How does a small protein grip a surface that is part grease, part charge and part bare backbone? That was the problem posed by this site on an ABM domain-containing protein from Triparma, where strands lay beside helices bearing aromatic and charged side chains.

The target: MESIYLFLQGTLPTMLVSSLSKISARASSLSRPFSTIPVTNVASVLKLNVRDEPTAVKFDSAMKAMTEKMKASPGMISATRHVCKSEWAYELSFVWDTKENFGAWKESALREEVHSIYLDGLKDCGIEEDNVYGGARVSDVWV

The starting 73-residue minibinder: SPPPPALAAALAALGYPADPYGTPMLNFKQAKEMFEELYKVNPGVPLEDLIKFVGFPFDTEKLKEWDRRRRRQ

Here is the predicted structure of the unmutated complex.
């Protein structure tokens, strides 16, 4: 049970899907293509809570400093911050134009440089690392 | 880009997708737990590959120290 939560919620059906992949070849030969979600822009997302408004302001200062440096990453097209001023939920999204440019950033010296600013921001704001969530997304703007 | 070969093999052995664009949102504890499960399946998975795969939020020096300690025991 806990191993499912350790890797990916809802990933257990992957093995069941592979055993069910013997769906009729006649359905495929009728030229009915399956839609997919293309990998277009890629976002790195952070979600956390800050304690209160003074802490949010302090964290904002650190994240703006980090973001100013991240602008140098090839292919970065946006940095977005959302804050709920009642829950103090704080969200950051950094978007690259391609998966290749996101991949290059992950291996870059720039990543290492800004990562220290980020960690100092967490420490200065008393944010515990087990309360920070991060992941990557395919990201698209529809309007 | 696909994950590095050793990581991809460990993910496949666990029956999970290896697409970094579909990773769950993880905290630091969950990232360590995921690495332990991957390491059980494939001890050849380098921690550095996992750090790159799971992304930015994690204190890499703390992860490296945790990895060194678990290897000694």
């Amino acid at each position: 049970m806990e191993s499912i939560y350790l890797f990916l919620q809802g990933t257990l059906p992957t093995m069941l899907v592979s055993s069910l992949s013997k769906i009729s070849a006649r359905a495929s030969s009728l030229s009915r293509p399956f839609s997919t979600i293309p990998v277009t822009n890629v976002a790195s997302v952070l979600k956390l809570n800050v304690r209160d408004e003074p802490t949010a302001v302090k964290f904002d200062s650190a994240m703006k400093a980090m973001t100013e440096k991240m602008k140098a990453s090839p292919g970065m097209i946006s940095a977005t911050r959302h804050v709920c001023k009642s829950e103090w939920a704080y969200e950051l999204s950094f978007v690259w134009d391609t998966k290749e440019n996101f991949g290059a950033w992950k291996e870059s010296a720039l990543r290492e440089e800004v990562h220290s600013i980020y960690l100092d921001g967490l420490k200065d704001c008393g944010i515990e690392e087990d309360n920070v969530y991060g992941g990557a997304r395919v990201s698209d703007v529809w309007v | 880009s696909p994950p590095p070969p050793a990581l991809a093999a460990a993910l496949a052995a666990l029956g999970y997708p290896a697409d970094p664009y579909g990773t769950p949102m993880l905290n630091f504890k969950q990232a360590k737990e995921m690495f332990e499960e991957l390491y059980k399946v494939n001890p050849g998975v380098p921690l550095e590959d996992l750090i790159k795969f799971v992304g930015f939020p994690f204190d890499t020096e703390k992860l490296k120290e945790w990895d060194r300690r678990r290897r000694r025991q």

All structures and binding effects here are computed estimates that only experiments could confirm. Every mutation was in the binder, and each mutant was compared with the baseline, the best design up to that point.

## Mutant 1

We began with p.Pro24Trp + p.Glu37Tyr. Loop residue Pro24 grazed the target's Phe7 and Gly134, while helical Glu37 had no steady contact. The mutant was predicted to bind far more weakly. No reliable pose emerged; perhaps the loop needed proline's rigidity.

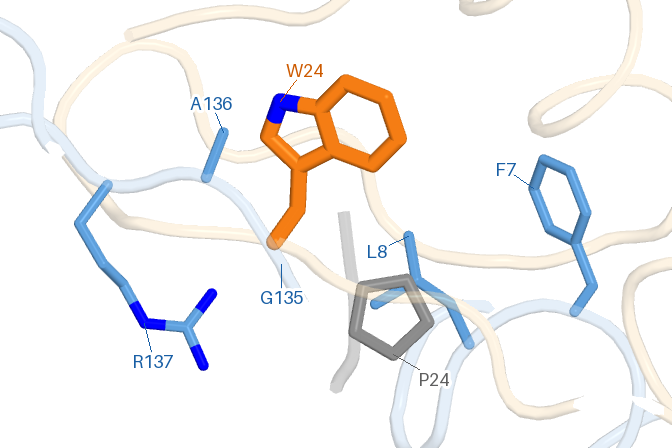
p.Pro24Trp overlaid on the earlier pose near target Phe7 and Gly135, with the old side chain gray, the new one orange and target residues blue. In every panel, a dashed line is a polar contact in that particular model; only those that persist from model to model count as bonds in the text.

## Mutant 2

In p.Glu33Leu + p.Glu37Lys, two glutamates of the second helix changed, neither in steady contact with the target. Predicted binding was about the same, so the baseline stayed. The replacements found no partners either, although the pose shifted and binder Phe56 lost some packing.

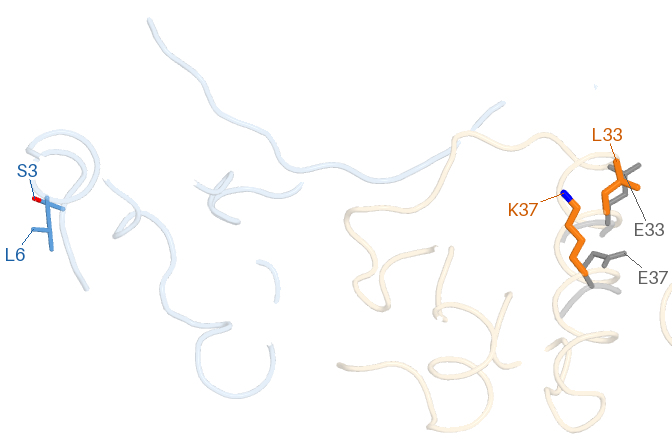
p.Glu33Leu + p.Glu37Lys with target Ser3 and Leu6.

## Mutant 3

Next came p.Tyr21Phe + p.Asn27Arg, both in the loop along the target's strands. Tyr21 lay against the target's Val39, Val42, Phe102 and Val138; Asn27 hydrogen-bonded to its Asp130 backbone and touched Tyr133. This pair was predicted to bind far more weakly. Without a dependable pose, the lost hydroxyl and the bulky arginine both remained suspects.

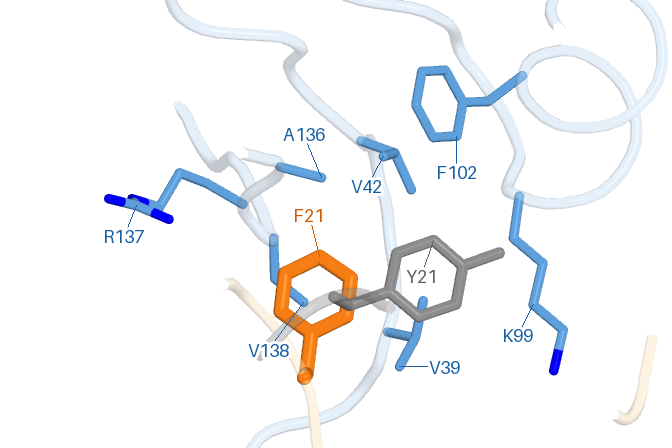
p.Tyr21Phe overlaid on the earlier pose near target Val39, Val42 and Phe102.

## Mutant 4

With p.Pro24Val + p.Asn27Met, we revisited the proline beside target Gly134 and the asparagine bonded to target Asp130. The prediction was much weaker binding, with no trustworthy pose. Methionine cannot reproduce an amide's hydrogen bonding, though losing proline may also have mattered.

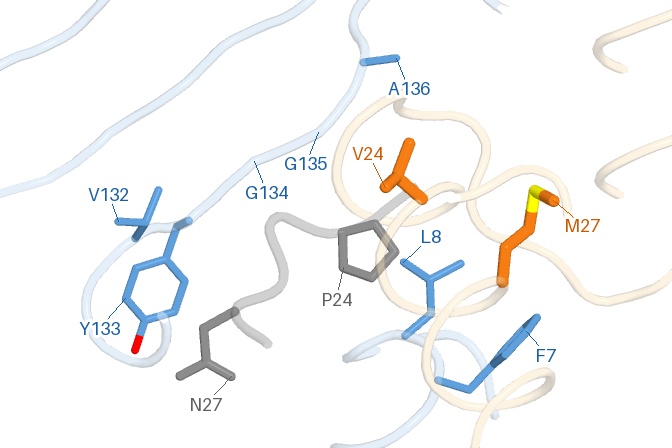
p.Pro24Val + p.Asn27Met overlaid on the earlier pose near target Tyr133 and Gly134.

## Mutant 5

Consider p.Pro20Asp + p.Lys52Asp. Loop residue Pro20 brushed the target's Lys106 and Ala136; Lys52, in the third helix, brushed its Lys106 and Glu107. The mutant was predicted to bind more tightly and became the baseline. Neither aspartate made a firm contact, but binder Thr23 gained hydrogen bonds to the target's Ala136 backbone, suggesting a better-seated loop.

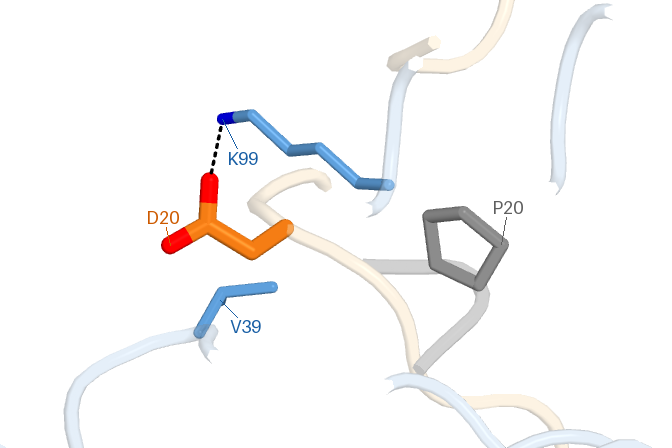
p.Pro20Asp near target Val39 and Lys99, with the old binder overlaid on the new pose.

## Mutant 6

Then came p.Met25Arg + p.Phe28Tyr. Met25 stretched across the target's Val45, Tyr133, Gly134, Gly135 and Arg137, while helical Phe28 leaned on its Glu129 and Asp130. Binding was predicted to be far weaker. Arg25 kept only Tyr133 and sat near positive Arg137, and Tyr28 lost Asp130. Lost packing and charge repulsion were plausible causes.

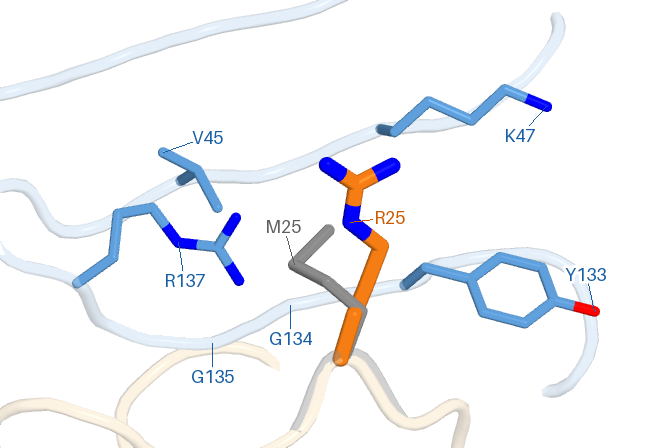
p.Met25Arg with target Val45, Tyr133 and Arg137.

## Mutant 7

Take p.Asn27Ser + p.Phe56Trp. Asn27 hydrogen-bonded to the target's Asp130 and Tyr133; loop residue Phe56 nestled among its Met66, Trp105, Arg111, Val114, His115 and Tyr118. These mutations were predicted to weaken binding. In a shifted pose, serine lost those bonds and tryptophan made only a backbone hydrogen bond to Arg111. The larger ring probably did not fit.

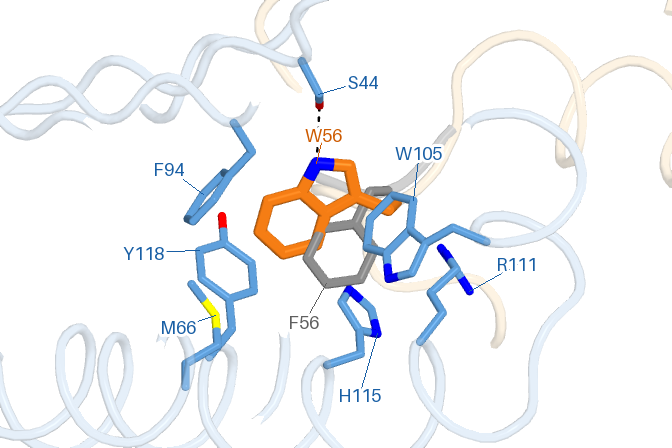
p.Phe56Trp near target Met66, Trp105 and Tyr118, with the old binder overlaid on the new pose.

## Mutant 8

In p.Pro3Leu + p.Asp52Lys + p.Phe53Tyr, only Asp52 had touched the target, lightly, at Lys106. This mutant was predicted to bind more tightly, and all three mutations were carried forward. Leu3 and Tyr53 made no steady contact, but the restored Lys52 formed a salt bridge with target Glu107. That pairing may have helped, and it hinted that the earlier gain owed more to Asp20.

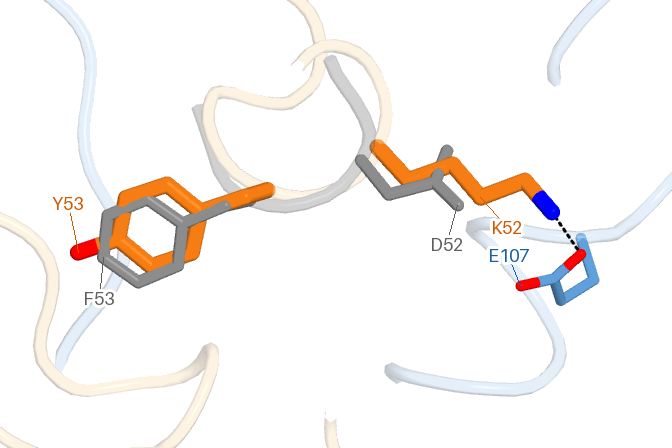
p.Asp52Lys + p.Phe53Tyr with target Glu107.

## Mutant 9

The next pair was p.Leu26Ile + p.Gln30Arg. Leu26 shared a backbone hydrogen bond with target Gly134, and Gln30 skimmed target Tyr133. Predicted binding hardly moved, and neither mutation was kept. Arg30 found no partner, while Ile26 preserved the bond, presumably because it needed only the main chain.

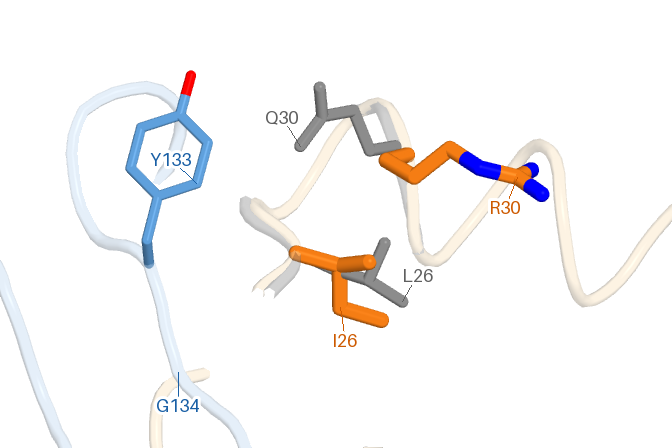
p.Leu26Ile + p.Gln30Arg with target Tyr133 and Gly134.

## Mutant 10

What about p.Phe28Lys + p.Lys52Gly? Phe28 rested on the target's Glu129 and Asp130, and Lys52 paired with its Glu107. The result was predicted to bind far more weakly. Lys28 gained a salt bridge to Glu129, but Gly52 offered only a backbone bond to target Lys106. The new bridge apparently could not offset losing the old one, the ring, or helix stability.

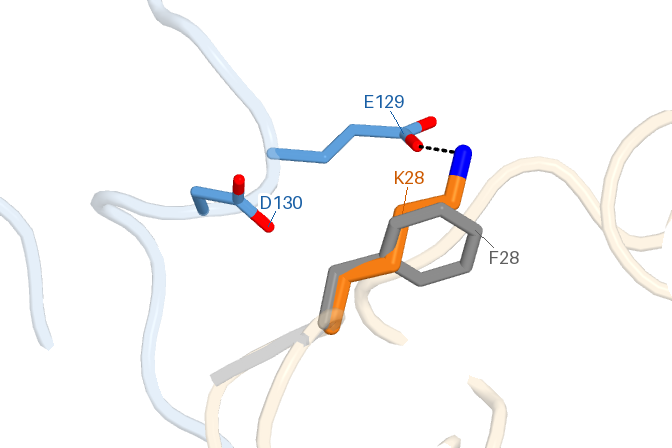
p.Phe28Lys near target Glu129 and Asp130, with the old binder overlaid on the new pose.

## Mutant 11

In p.Phe28Trp + p.Phe56Leu, two phenylalanines changed, one on the target's acidic loop and one in its helical pocket. Weaker binding was predicted. The pose moved, Trp28 touched only target Glu129, and Leu56 merely grazed target Arg111. Leucine seemed a poor substitute for a flat ring among aromatic neighbours.

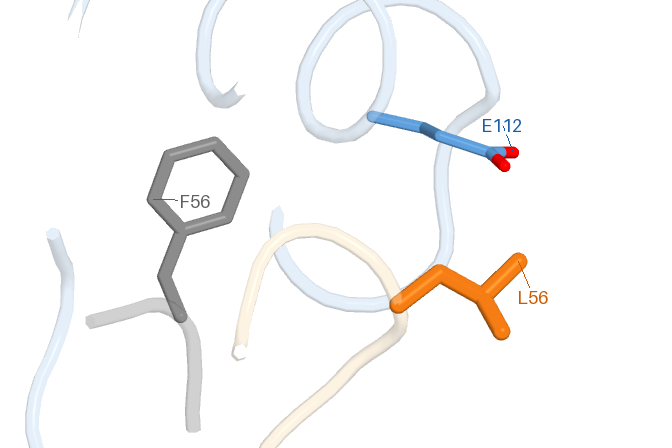
p.Phe56Leu near target Glu112, with the old binder overlaid on the new pose.

## Mutant 12

With p.Asn27Leu + p.Phe56Ala, we returned to the amide bonded to target Asp130 and Tyr133 and the ring in the pocket. The mutant was predicted to bind much more weakly. In the altered pose, Leu27 touched the target's Asn131 and Tyr133 without hydrogen bonding, and Ala56 lay against its Gly134. Both anchors had probably been lost.

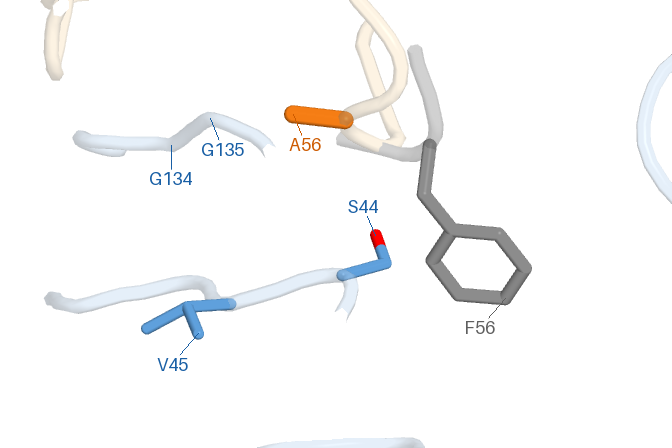
p.Phe56Ala near target Val45 and Gly134, with the old binder overlaid on the new pose.

## Mutant 13

Now take p.Gly22Asp + p.Thr60Pro. Loop residue Gly22 just reached target Ala136, and Thr60, in the fourth helix, just reached target His115. Predicted to bind more tightly, this became the baseline. Both contacts stayed faint, but binder Phe58 gained packing on target Glu129, binder Asp59 no longer crowded that like charge, and binder Lys52 bonded through backbone to target Lys106. A stiffer backbone may have positioned these residues better.

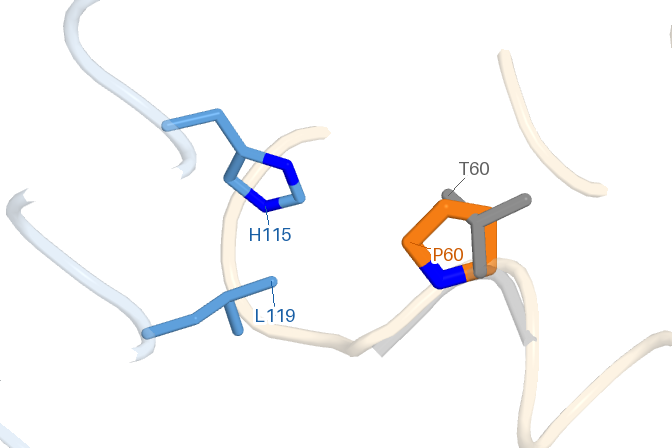
p.Thr60Pro near target His115 and Leu119, with the old binder overlaid on the new pose.

## Mutant 14

Next was p.Tyr21Gly + p.Asn27Ser. Tyr21 now covered the target's Val39, Val42, Lys99 and Phe102, while Asn27 still bonded to its Asp130 and Tyr133. Predicted binding fell sharply. Gly21 kept only a backbone bond to target Arg137, and Ser27 only packing on Tyr133. New salt bridges elsewhere apparently could not compensate.

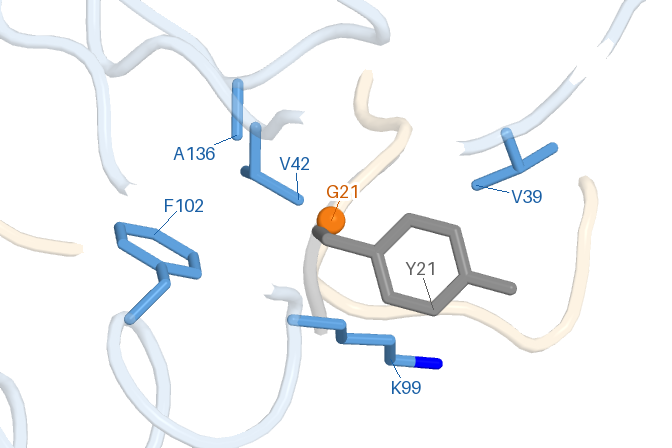
p.Tyr21Gly with target Val39, Val42, Lys99 and Phe102.

## Mutant 15

In p.Thr23Ile + p.Phe56Val + p.Phe58Asp, Thr23 had hydrogen-bonded to target Ala136, Phe56 had filled the pocket, and Phe58 had met target His115 and Glu129. The trio was predicted to bind far more weakly. The pose shifted: Ile23 traded its side-chain bond for packing, Val56 lost steady contact, and Asp58 faced negative Glu129. Any of these could have contributed.

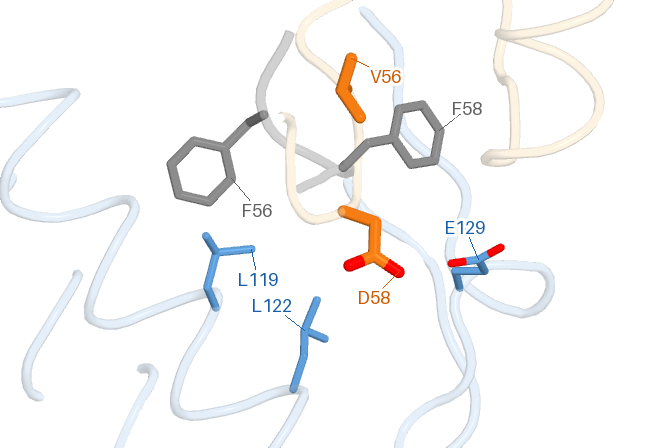
p.Phe56Val + p.Phe58Asp near target Leu119, Leu122 and Glu129, with the old binder overlaid on the new pose.

## Mutant 16

The mutations p.Tyr21Lys + p.Lys52Ser replaced the ring on the target's valine-rich patch and the partner of its Glu107. They were predicted to weaken binding. Lys21 kept much of the packing but lost target Val39 and lay beside positive target Lys99; Ser52 lost the salt bridge. Poorer charge matching was a possible reason.

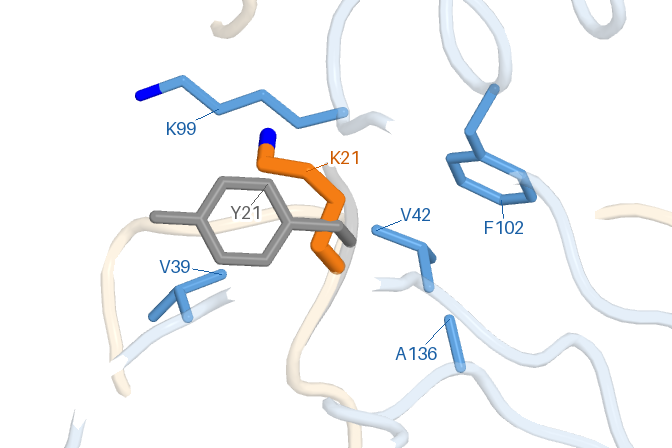
p.Tyr21Lys with target Val42, Lys99 and Phe102.

## Mutant 17

In p.Ser1Pro + p.Phe28Met, Ser1 had skimmed the target's Lys99 and Gly103, and Phe28 had rested on its Glu129 and Asp130. The mutant was predicted to bind about as tightly, leaving the baseline unchanged. Pro1 settled against Gly103 and Met28 preserved the ring's contacts, suggesting that aromaticity was dispensable there.

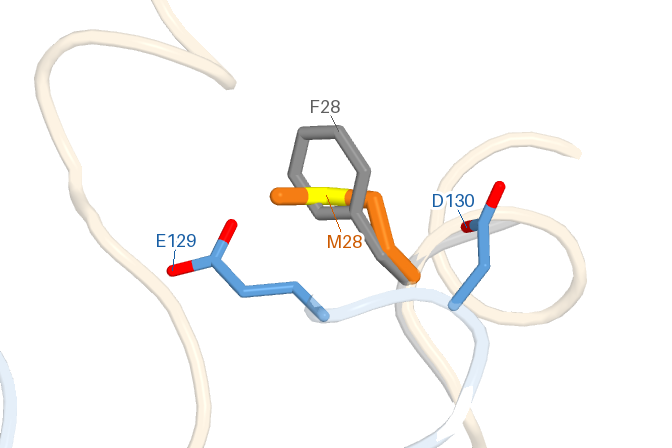
p.Phe28Met with target Glu129 and Asp130.

## The design and its target

The best design was mutant 13, carrying p.Pro3Leu + p.Pro20Asp + p.Gly22Asp + p.Phe53Tyr + p.Thr60Pro relative to the start. It was predicted to bind far more tightly than the starting binder, with a confidently modelled interface.

Its sequence: SPLPPALAAALAALGYPADDYDTPMLNFKQAKEMFEELYKVNPGVPLEDLIKYVGFPFDPEKLKEWDRRRRRQ

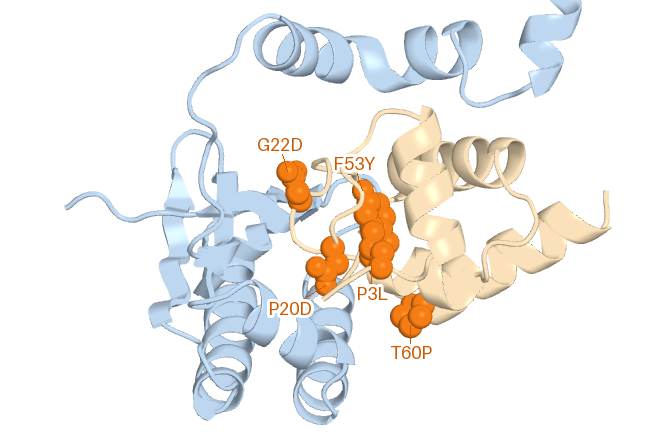
The final complex, with the target pale blue, the binder pale orange and changed side chains as orange spheres.

So what did this target want? Mutations always came in groups, so individual preferences remain inferences. The predictions favored phenylalanine at binder position 56, in the pocket lined by target Met66, Trp105 and Tyr118. Along the strands, they favored the binder's Tyr21 on a largely hydrophobic patch, uncharged Met25 beside target Arg137, and backbone pairing through positions 21, 23 and 26. Small polar Thr23 and the Asn27 amide supplied further hydrogen bonds. Binder position 28 accepted phenylalanine or methionine, Lys52 complemented target Glu107, and the loop from Pro57 to Asp59 met target Tyr118, His115 and Glu129.

The predictions argued against resizing Phe56, replacing Tyr21, Pro24 or Asn27, and placing like charges beside target Lys99, Arg137 or Glu129. They favored keeping the anchors and adjusting the residues around them.